Side-chain changes in a minibinder against a PqqD family protein

The target was a PqqD family protein from Phyllobacteriaceae: MILSSRFALASDNIVSESFDGEFVVVDLTFGKYFSFSDSGNVIWQAVSSGLSAAELLGVDQSKNPLLAVSEVEAFVLRLLEAGLIVERADTEGAADGLADSLREQLQNAAEKPDIQVFDDLADLFLADPIHDVEEPAGWPVVRPT

The starting minibinder was: SAAAARKRPNPTPRERRKNKKIGLALVNHVRDMLDRNGGTDAEYRRLRRLRRRVERGDDFYEIFEQLVYMMQ

Predicted starting complex, target first:
Amino acid sequence: MILSSRFALASDNIVSESFDGEFVVVDLTFGKYFSFSDSGNVIWQAVSSGLSAAELLGVDQSKNPLLAVSEVEAFVLRLLEAGLIVERADTEGAADGLADSLREQLQNAAEKPDIQVFDDLADLFLADPIHDVEEPAGWPVVRPT
Amino acid sequence: SAAAARKRPNPTPRERRKNKKIGLALVNHVRDMLDRNGGTDAEYRRLRRLRRRVERGDDFYEIFEQLVYMMQ
Repeated sequence: MILSSRFALASDNIVSESFDGEFVVVDLTFGKYFSFSDSGNVIWQAVSSGLSAAELLGVDQSKNPLLAVSEVEAFVLRLLEAGLIVERADTEGAADGLADSLREQLQNAAEKPDIQVFDDLADLFLADPIHDVEEPAGWPVVRPT
Repeated sequence: SAAAARKRPNPTPRERRKNKKIGLALVNHVRDMLDRNGGTDAEYRRLRRLRRRVERGDDFYEIFEQLVYMMQ
């Protein structure tokens, strides 16, 4: 089920930028930074681009022994638990050729899928919200709403 | 005292590399937002200054705060 599901970023406050195939992901709502192992970066790129893990792995699944189906499924579950993605029932497919390119990168990965979570940025929000999410007041907008 | 006001220890080399990556990612994100929404010359100048500060390794928390402000 998870392997055939398609996902989208959980909110507009998820920043995802890559540098030479290495992603920096920031959740601006909670002030968290995320980084991935080499195979984690590939799976993240696939999932955040609208590919299912099954489409990424393909018919023959990964030939890399570090990328057993259970490891990939566990990683996708960790992305869900981190609040980075949400399931979408009718996500359009990704660009042509993306799955082939990423599948090749998975075959060459040296690390199991993994995610590191850093709370460093949380200090920039006022203390933990009292009973509620942090108040939005006090931050000017770049544009009018 | 001024020393008391600066409680955070100096970042390690590993932390500096991480902070630089985060800063550059946020700069790119703001740049994309300005490009989509029609940023002003002043906004682009501010962003260039913030990028330079990230690359120099200036106070990351101050830079991060300013970048998040620009996204609002």

All structures and binding effects described here are computed predictions, not measurements.

The first mutant combined Y61→K and F64→V in the binder's fourth helix, and its interaction with the target was predicted to be essentially unaffected. Lysine kept tyrosine's contact with target L124, while valine stayed against L124 but exchanged target L121 for F125. Paired changes can mask each other, so neither was necessarily neutral. The starting design remained the baseline, the best design so far.

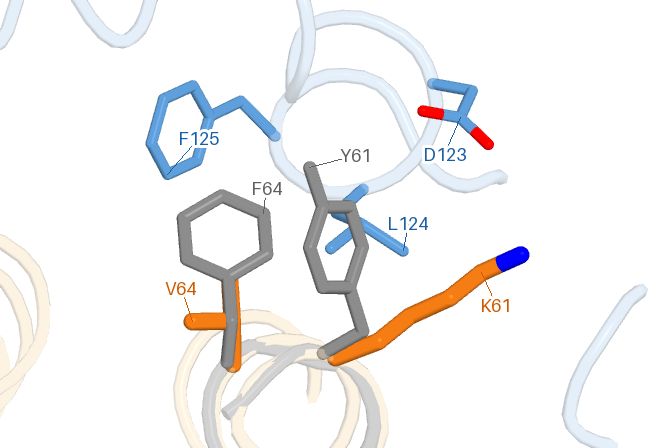
Y61→K and F64→V are shown near target D123, L124 and F125, with old side chains gray, new ones orange and target residues blue. Throughout, dashed lines are the polar contacts of just the one model drawn; a bond that most other predictions lack is treated as absent in the text.

The mutant with K21→L and L24→Y, both in the second helix, was predicted to bind less avidly than the baseline. Position 21 traded a salt bridge to target E22 for packing against S18, F19, E22 and V24. The bulkier tyrosine lost leucine's contact with target F19, and binder K18 lost its hold on target Y33 and D120. Either change could have been responsible, and neither was kept.

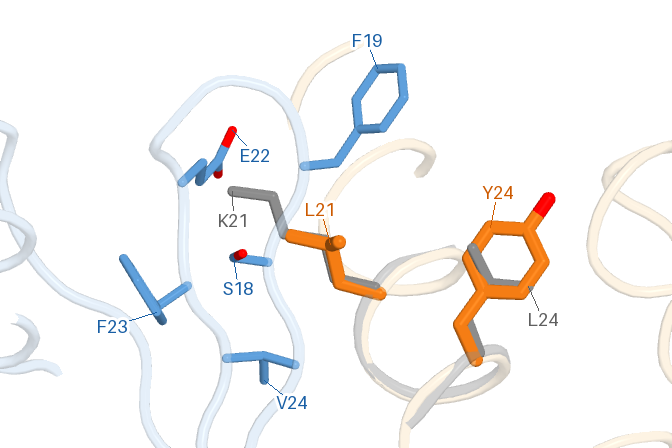
K21→L and L24→Y are shown with target S18, F19, E22 and V24.

Carrying I22→V and A25→G in the second helix, the binder formed a weaker predicted interaction than the baseline and sat differently on the target. Position 22 moved from target Y33 to V24. Alanine had nestled among target E17, F19 and V24, whereas glycine only grazed the surface. Glycine also tends to destabilize helices, making it a plausible cause. The pair was dropped.

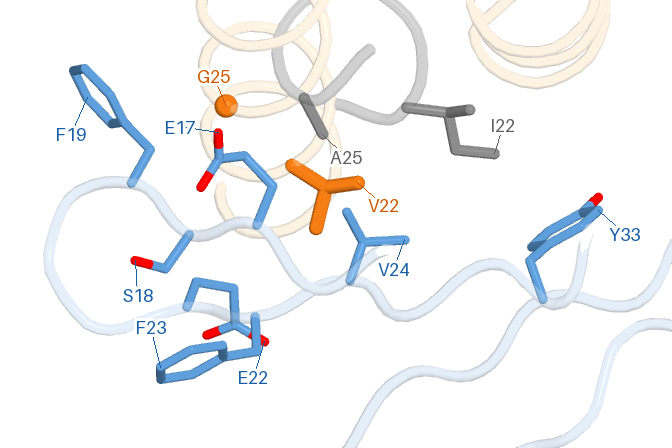
I22→V and A25→G are shown with target E17, F19, V24 and Y33.

With K21→D in the second helix and E65→D in the fourth, binding was predicted to be disfavored, and the baseline stood. Binder D21 made little contact and put a negative charge where lysine had paired with target E22, which may have caused repulsion. Shortening position 65 removed only a faint contact with target L124.

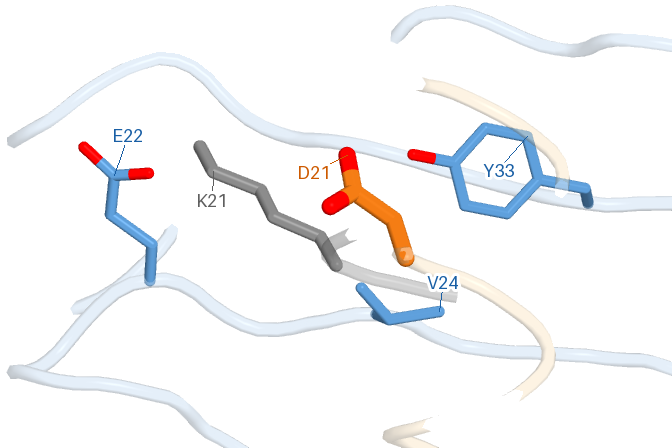
K21→D is shown with target E22, V24 and Y33.

The mutant with N37→Q in the second helix and E43→F in the third was expected to bind less avidly than the baseline and was set aside. Neither position touched the target consistently before or after. The binder shifted, but the contacts did not explain the loss.

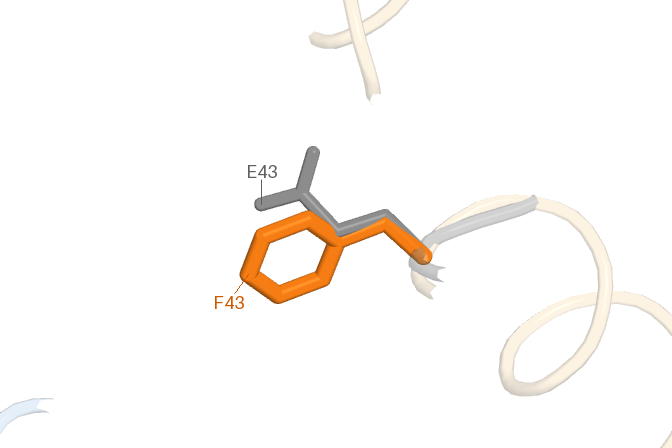
E43→F is shown with no target residue close enough to draw.

Carrying Q72→L at its C-terminal end, the binder roughly matched the baseline in predicted affinity. Glutamine had rested against target W139, while leucine found no lasting partner, suggesting that this contact mattered little. Q72 stayed.

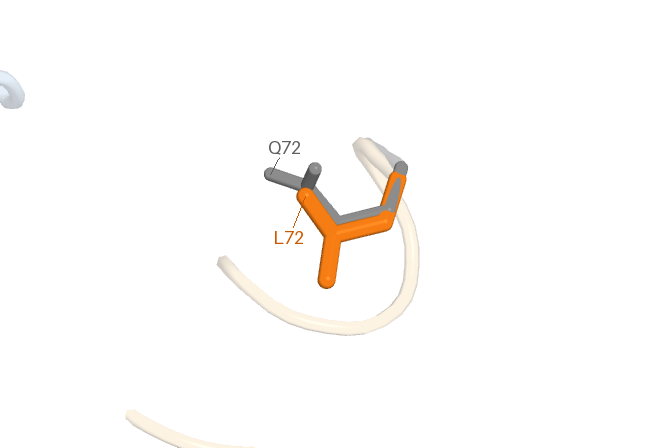
Q72→L is shown with no target residue nearby.

With K21→G and L26→V in the second helix, the modelled interaction was disfavored. Glycine gave up the salt bridge to target E22, and valine lost leucine's contact with target V15, only brushing L28. Neighboring binder residues found new contacts, but both replacements suit helices less well than the originals, which may have outweighed those gains. Neither was kept.

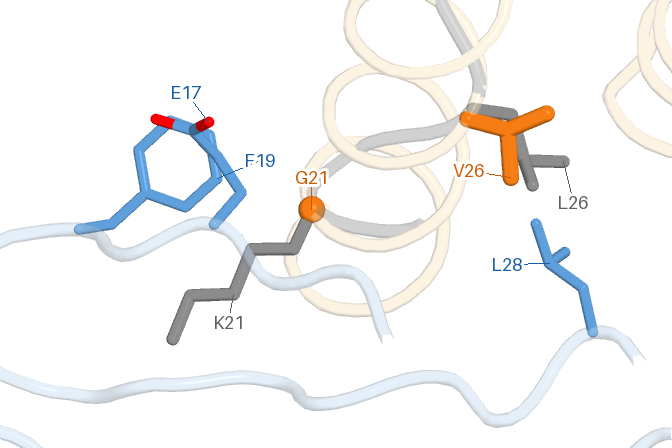
K21→G and L26→V are shown with target E17, F19 and L28.

The mutant with F64→V alone was predicted to bind more avidly than the baseline, and replaced it. Phenylalanine had touched target L121 and L124, and valine reached F125 as well, while binder Y61 gained contact with L121. The smaller side chain probably let the fourth helix settle better against this hydrophobic target helix, even though binder K18 lost its salt bridge to target D120. By comparison, Y61→K appeared to have cancelled this benefit in the first mutant.

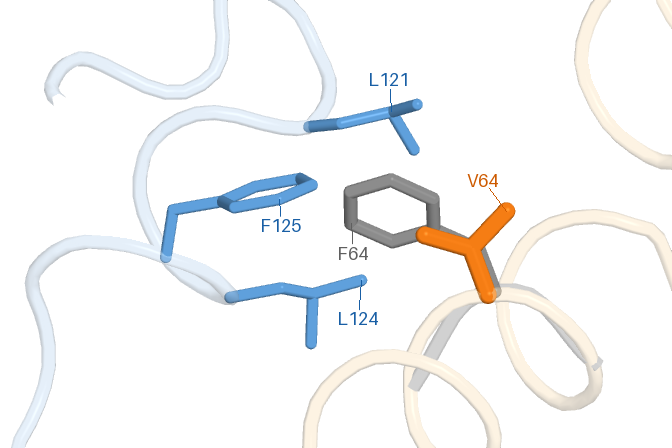
F64→V is shown with target L121, L124 and F125.

Carrying I22→V on top of V64, the binder formed a stronger predicted interaction and became the new baseline. Isoleucine had contacted target V24 and Y33 in this background, and valine retained Y33. As the binder shifted, its Y61 gained a hydrogen bond to target D120, so the benefit may have come from overall fit. This pointed to A25→G as the earlier liability, although the backgrounds differed.

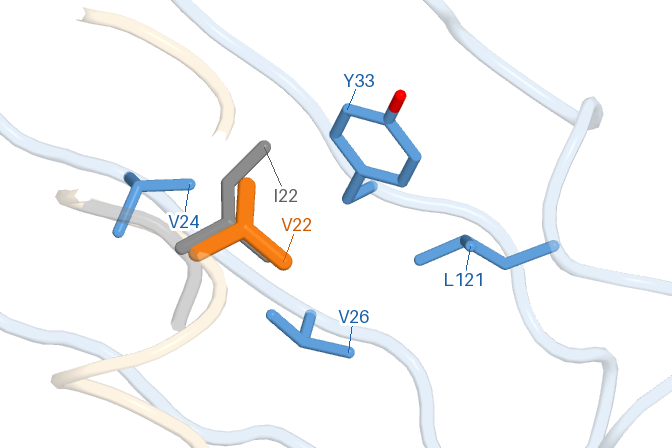
I22→V is shown with target V24, V26, Y33 and L121.

With K18→I and K21→F in the second helix, binding was predicted to be favored, and both changes entered the baseline. Isoleucine lost lysine's hydrogen bond to target Y33 but still lay against Y33 and F118, and added S35. Phenylalanine gave up the salt bridge to target E22 while covering F19, E22 and V24. These target strands expose aromatic and aliphatic groups, which plausibly suited hydrophobic partners better than lysines. Neither change could be credited alone, but the salt bridge was evidently dispensable.

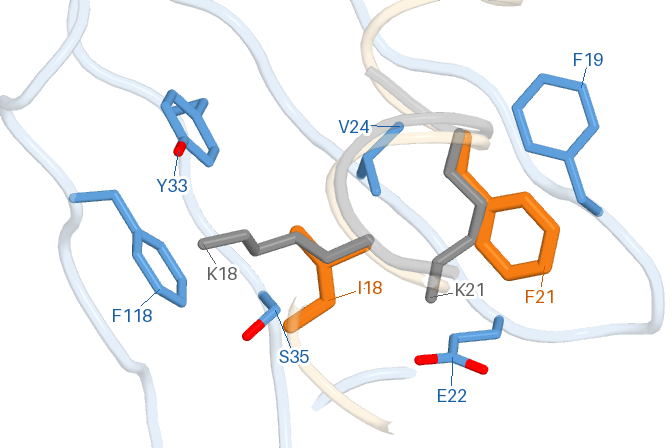
K18→I and K21→F are shown with target F19, E22, V24, Y33, S35 and F118.

The mutant with N19→M and L26→P in the second helix was expected to bind far less avidly than the baseline and was discarded. Binder N19 had skimmed target Y33 and L26 had leaned on target F125, but the mutant could not be placed reliably on the target. Proline lacks the backbone hydrogen that a helix needs, so it probably disrupted this one, though it was not tested alone.

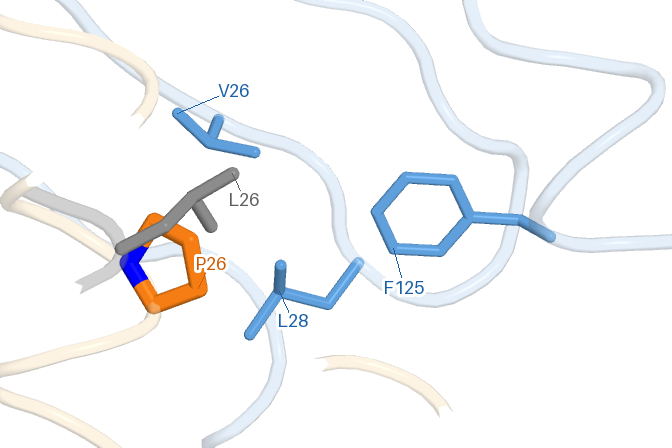
L26→P is shown with target V26, L28 and F125.

Carrying R17→K in the second helix, the binder had about the same predicted affinity as the baseline. Lysine lost arginine's packing against target E22 but preserved the salt bridge, suggesting that either positive side chain could serve. R17 was retained.

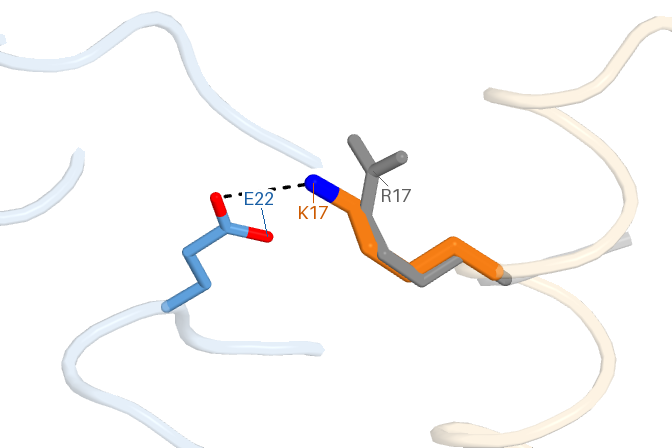
R17→K is shown with target E22.

With A3→N in the first helix and R8→H in the following loop, predicted binding was largely unaffected, and the baseline held. Position 3 lost contact with target D123. Arginine had engaged target Y33, F118 and D120, whereas histidine held only D120, with a hydrogen bond replacing the salt bridge. The lost contacts seemed to contribute little.

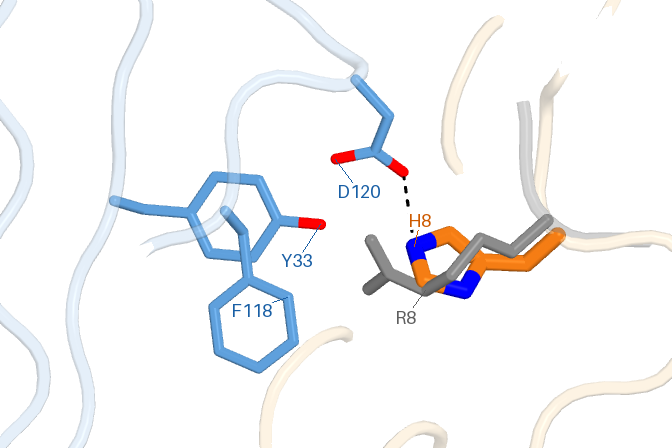
R8→H is shown with target Y33, F118 and D120.

The mutant with R8→V in the loop and E65→L in the fourth helix was predicted to bind about as well as the baseline and was not adopted. Valine lost all of arginine's target contacts, while leucine kept glutamate's contact with target L124 and added W139. A gain may have balanced a loss, or both may have been minor.

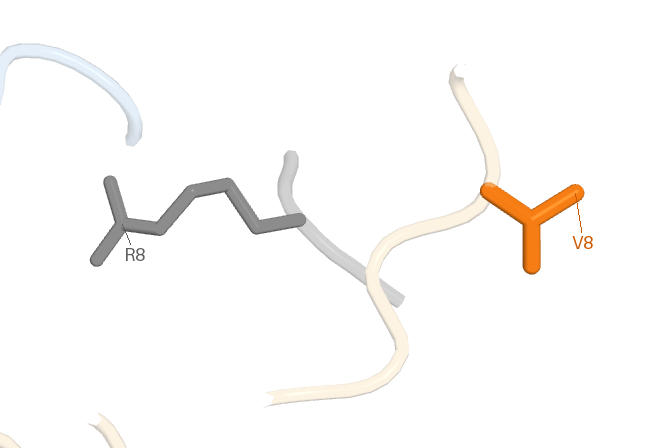
R8→V is shown with no target residue within drawing range.

Carrying N19→L in the second helix and Y61→H in the fourth, the binder formed a modelled interaction comparable to that of the baseline, which stayed in place. Leucine made fuller contact with target Y33 than asparagine had. Histidine, like tyrosine, touched target L121 and hydrogen-bonded to D120, here through the backbone, so it may have filled much the same role.

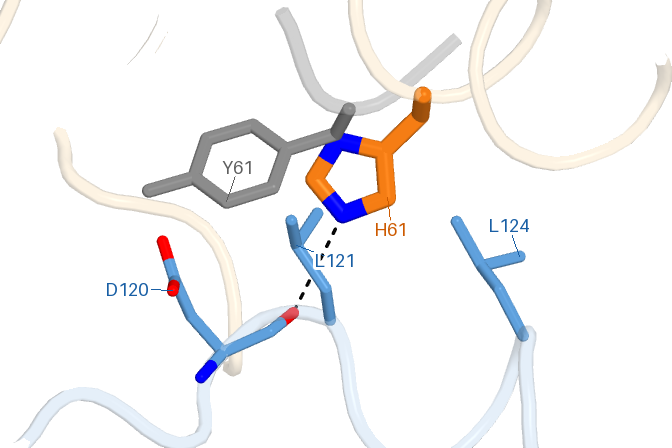
Y61→H is shown with target D120, L121 and L124.

With Y61→W alone, binding was predicted to be about unchanged. Tryptophan lost the hydrogen bond to target D120 but kept L121 and added L124. An aromatic ring against this helix seemed to suffice without that particular bond. Y61 stayed.

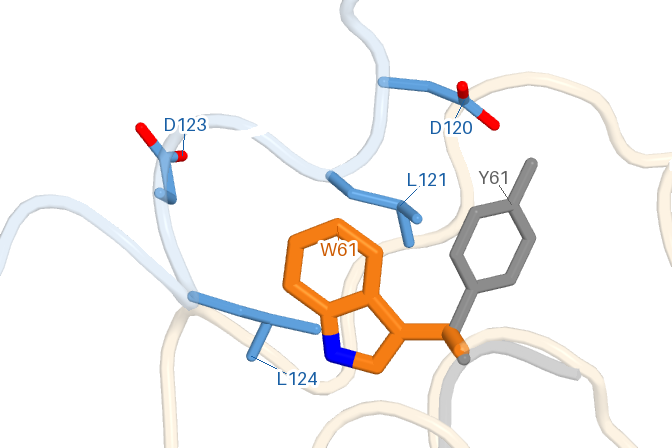
Y61→W is shown with target D120, L121, D123 and L124.

The A3→G mutant was expected to bind about as avidly as the baseline and was not carried forward. Removing the methyl group left only a glancing contact with target D123, consistent with a minor role for this end of the first helix.

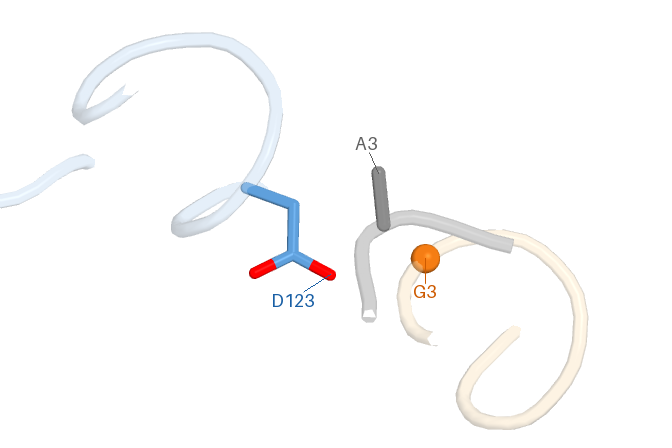
A3→G is shown with target D123.

Carrying R6→E in the first helix, the binder approximately matched the baseline in computed binding. Arginine had lain against target D119 and D120, forming a salt bridge with D119, while glutamate made no lasting contact. Binder Y61 meanwhile moved its hydrogen bond from target D120 to D123. Tolerance of a charge reversal suggested that this salt bridge added little, and R6 remained.

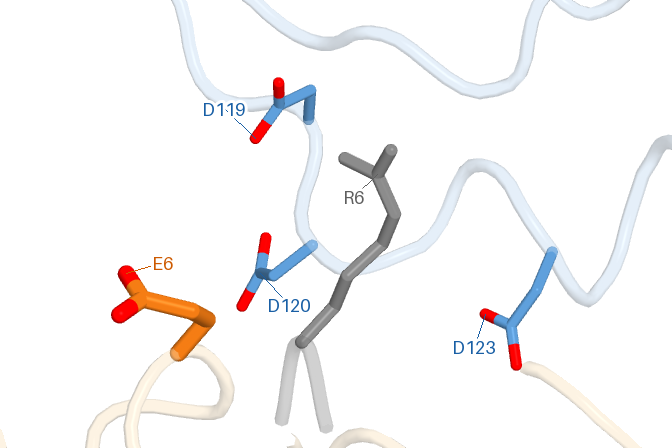
R6→E is shown with target D119, D120 and D123.

The best design overall carried K18→I, K21→F, I22→V and F64→V, and was predicted to bind far better than the start: SAAAARKRPNPTPRERRINKFVGLALVNHVRDMLDRNGGTDAEYRRLRRLRRRVERGDDFYEIVEQLVYMMQ

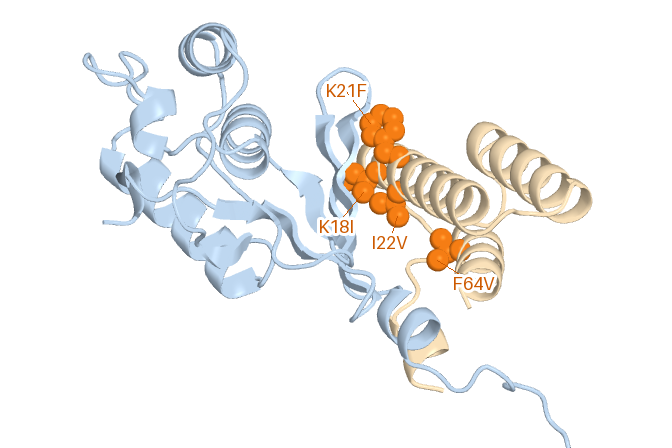
The final complex is shown with the target pale blue, the binder pale orange and side chains that differ from the start as orange spheres.

Taken together, the predictions favored well-fitted hydrophobic side chains on two target surfaces. Against the strands bearing target F19, V24, V26, Y33 and F118, they favored binder I18 and F21 as a pair, with a compact valine at 22. Against the helix bearing target L121, L124 and F125, they favored valine over phenylalanine at binder position 64 and accepted tyrosine, tryptophan or histidine at 61. Larger was not reliably better, since both isolated gains came from shrinking a side chain.

Around this core, the predictions accepted either arginine or lysine at binder position 17, opposite target E22, and were forgiving at binder positions 3, 6 and 8. They argued against lysine at 61, aspartate at 21, and glycine or especially proline within the second helix, and for keeping binder L24, A25 and L26, although these cautions all rested on mutants with paired changes.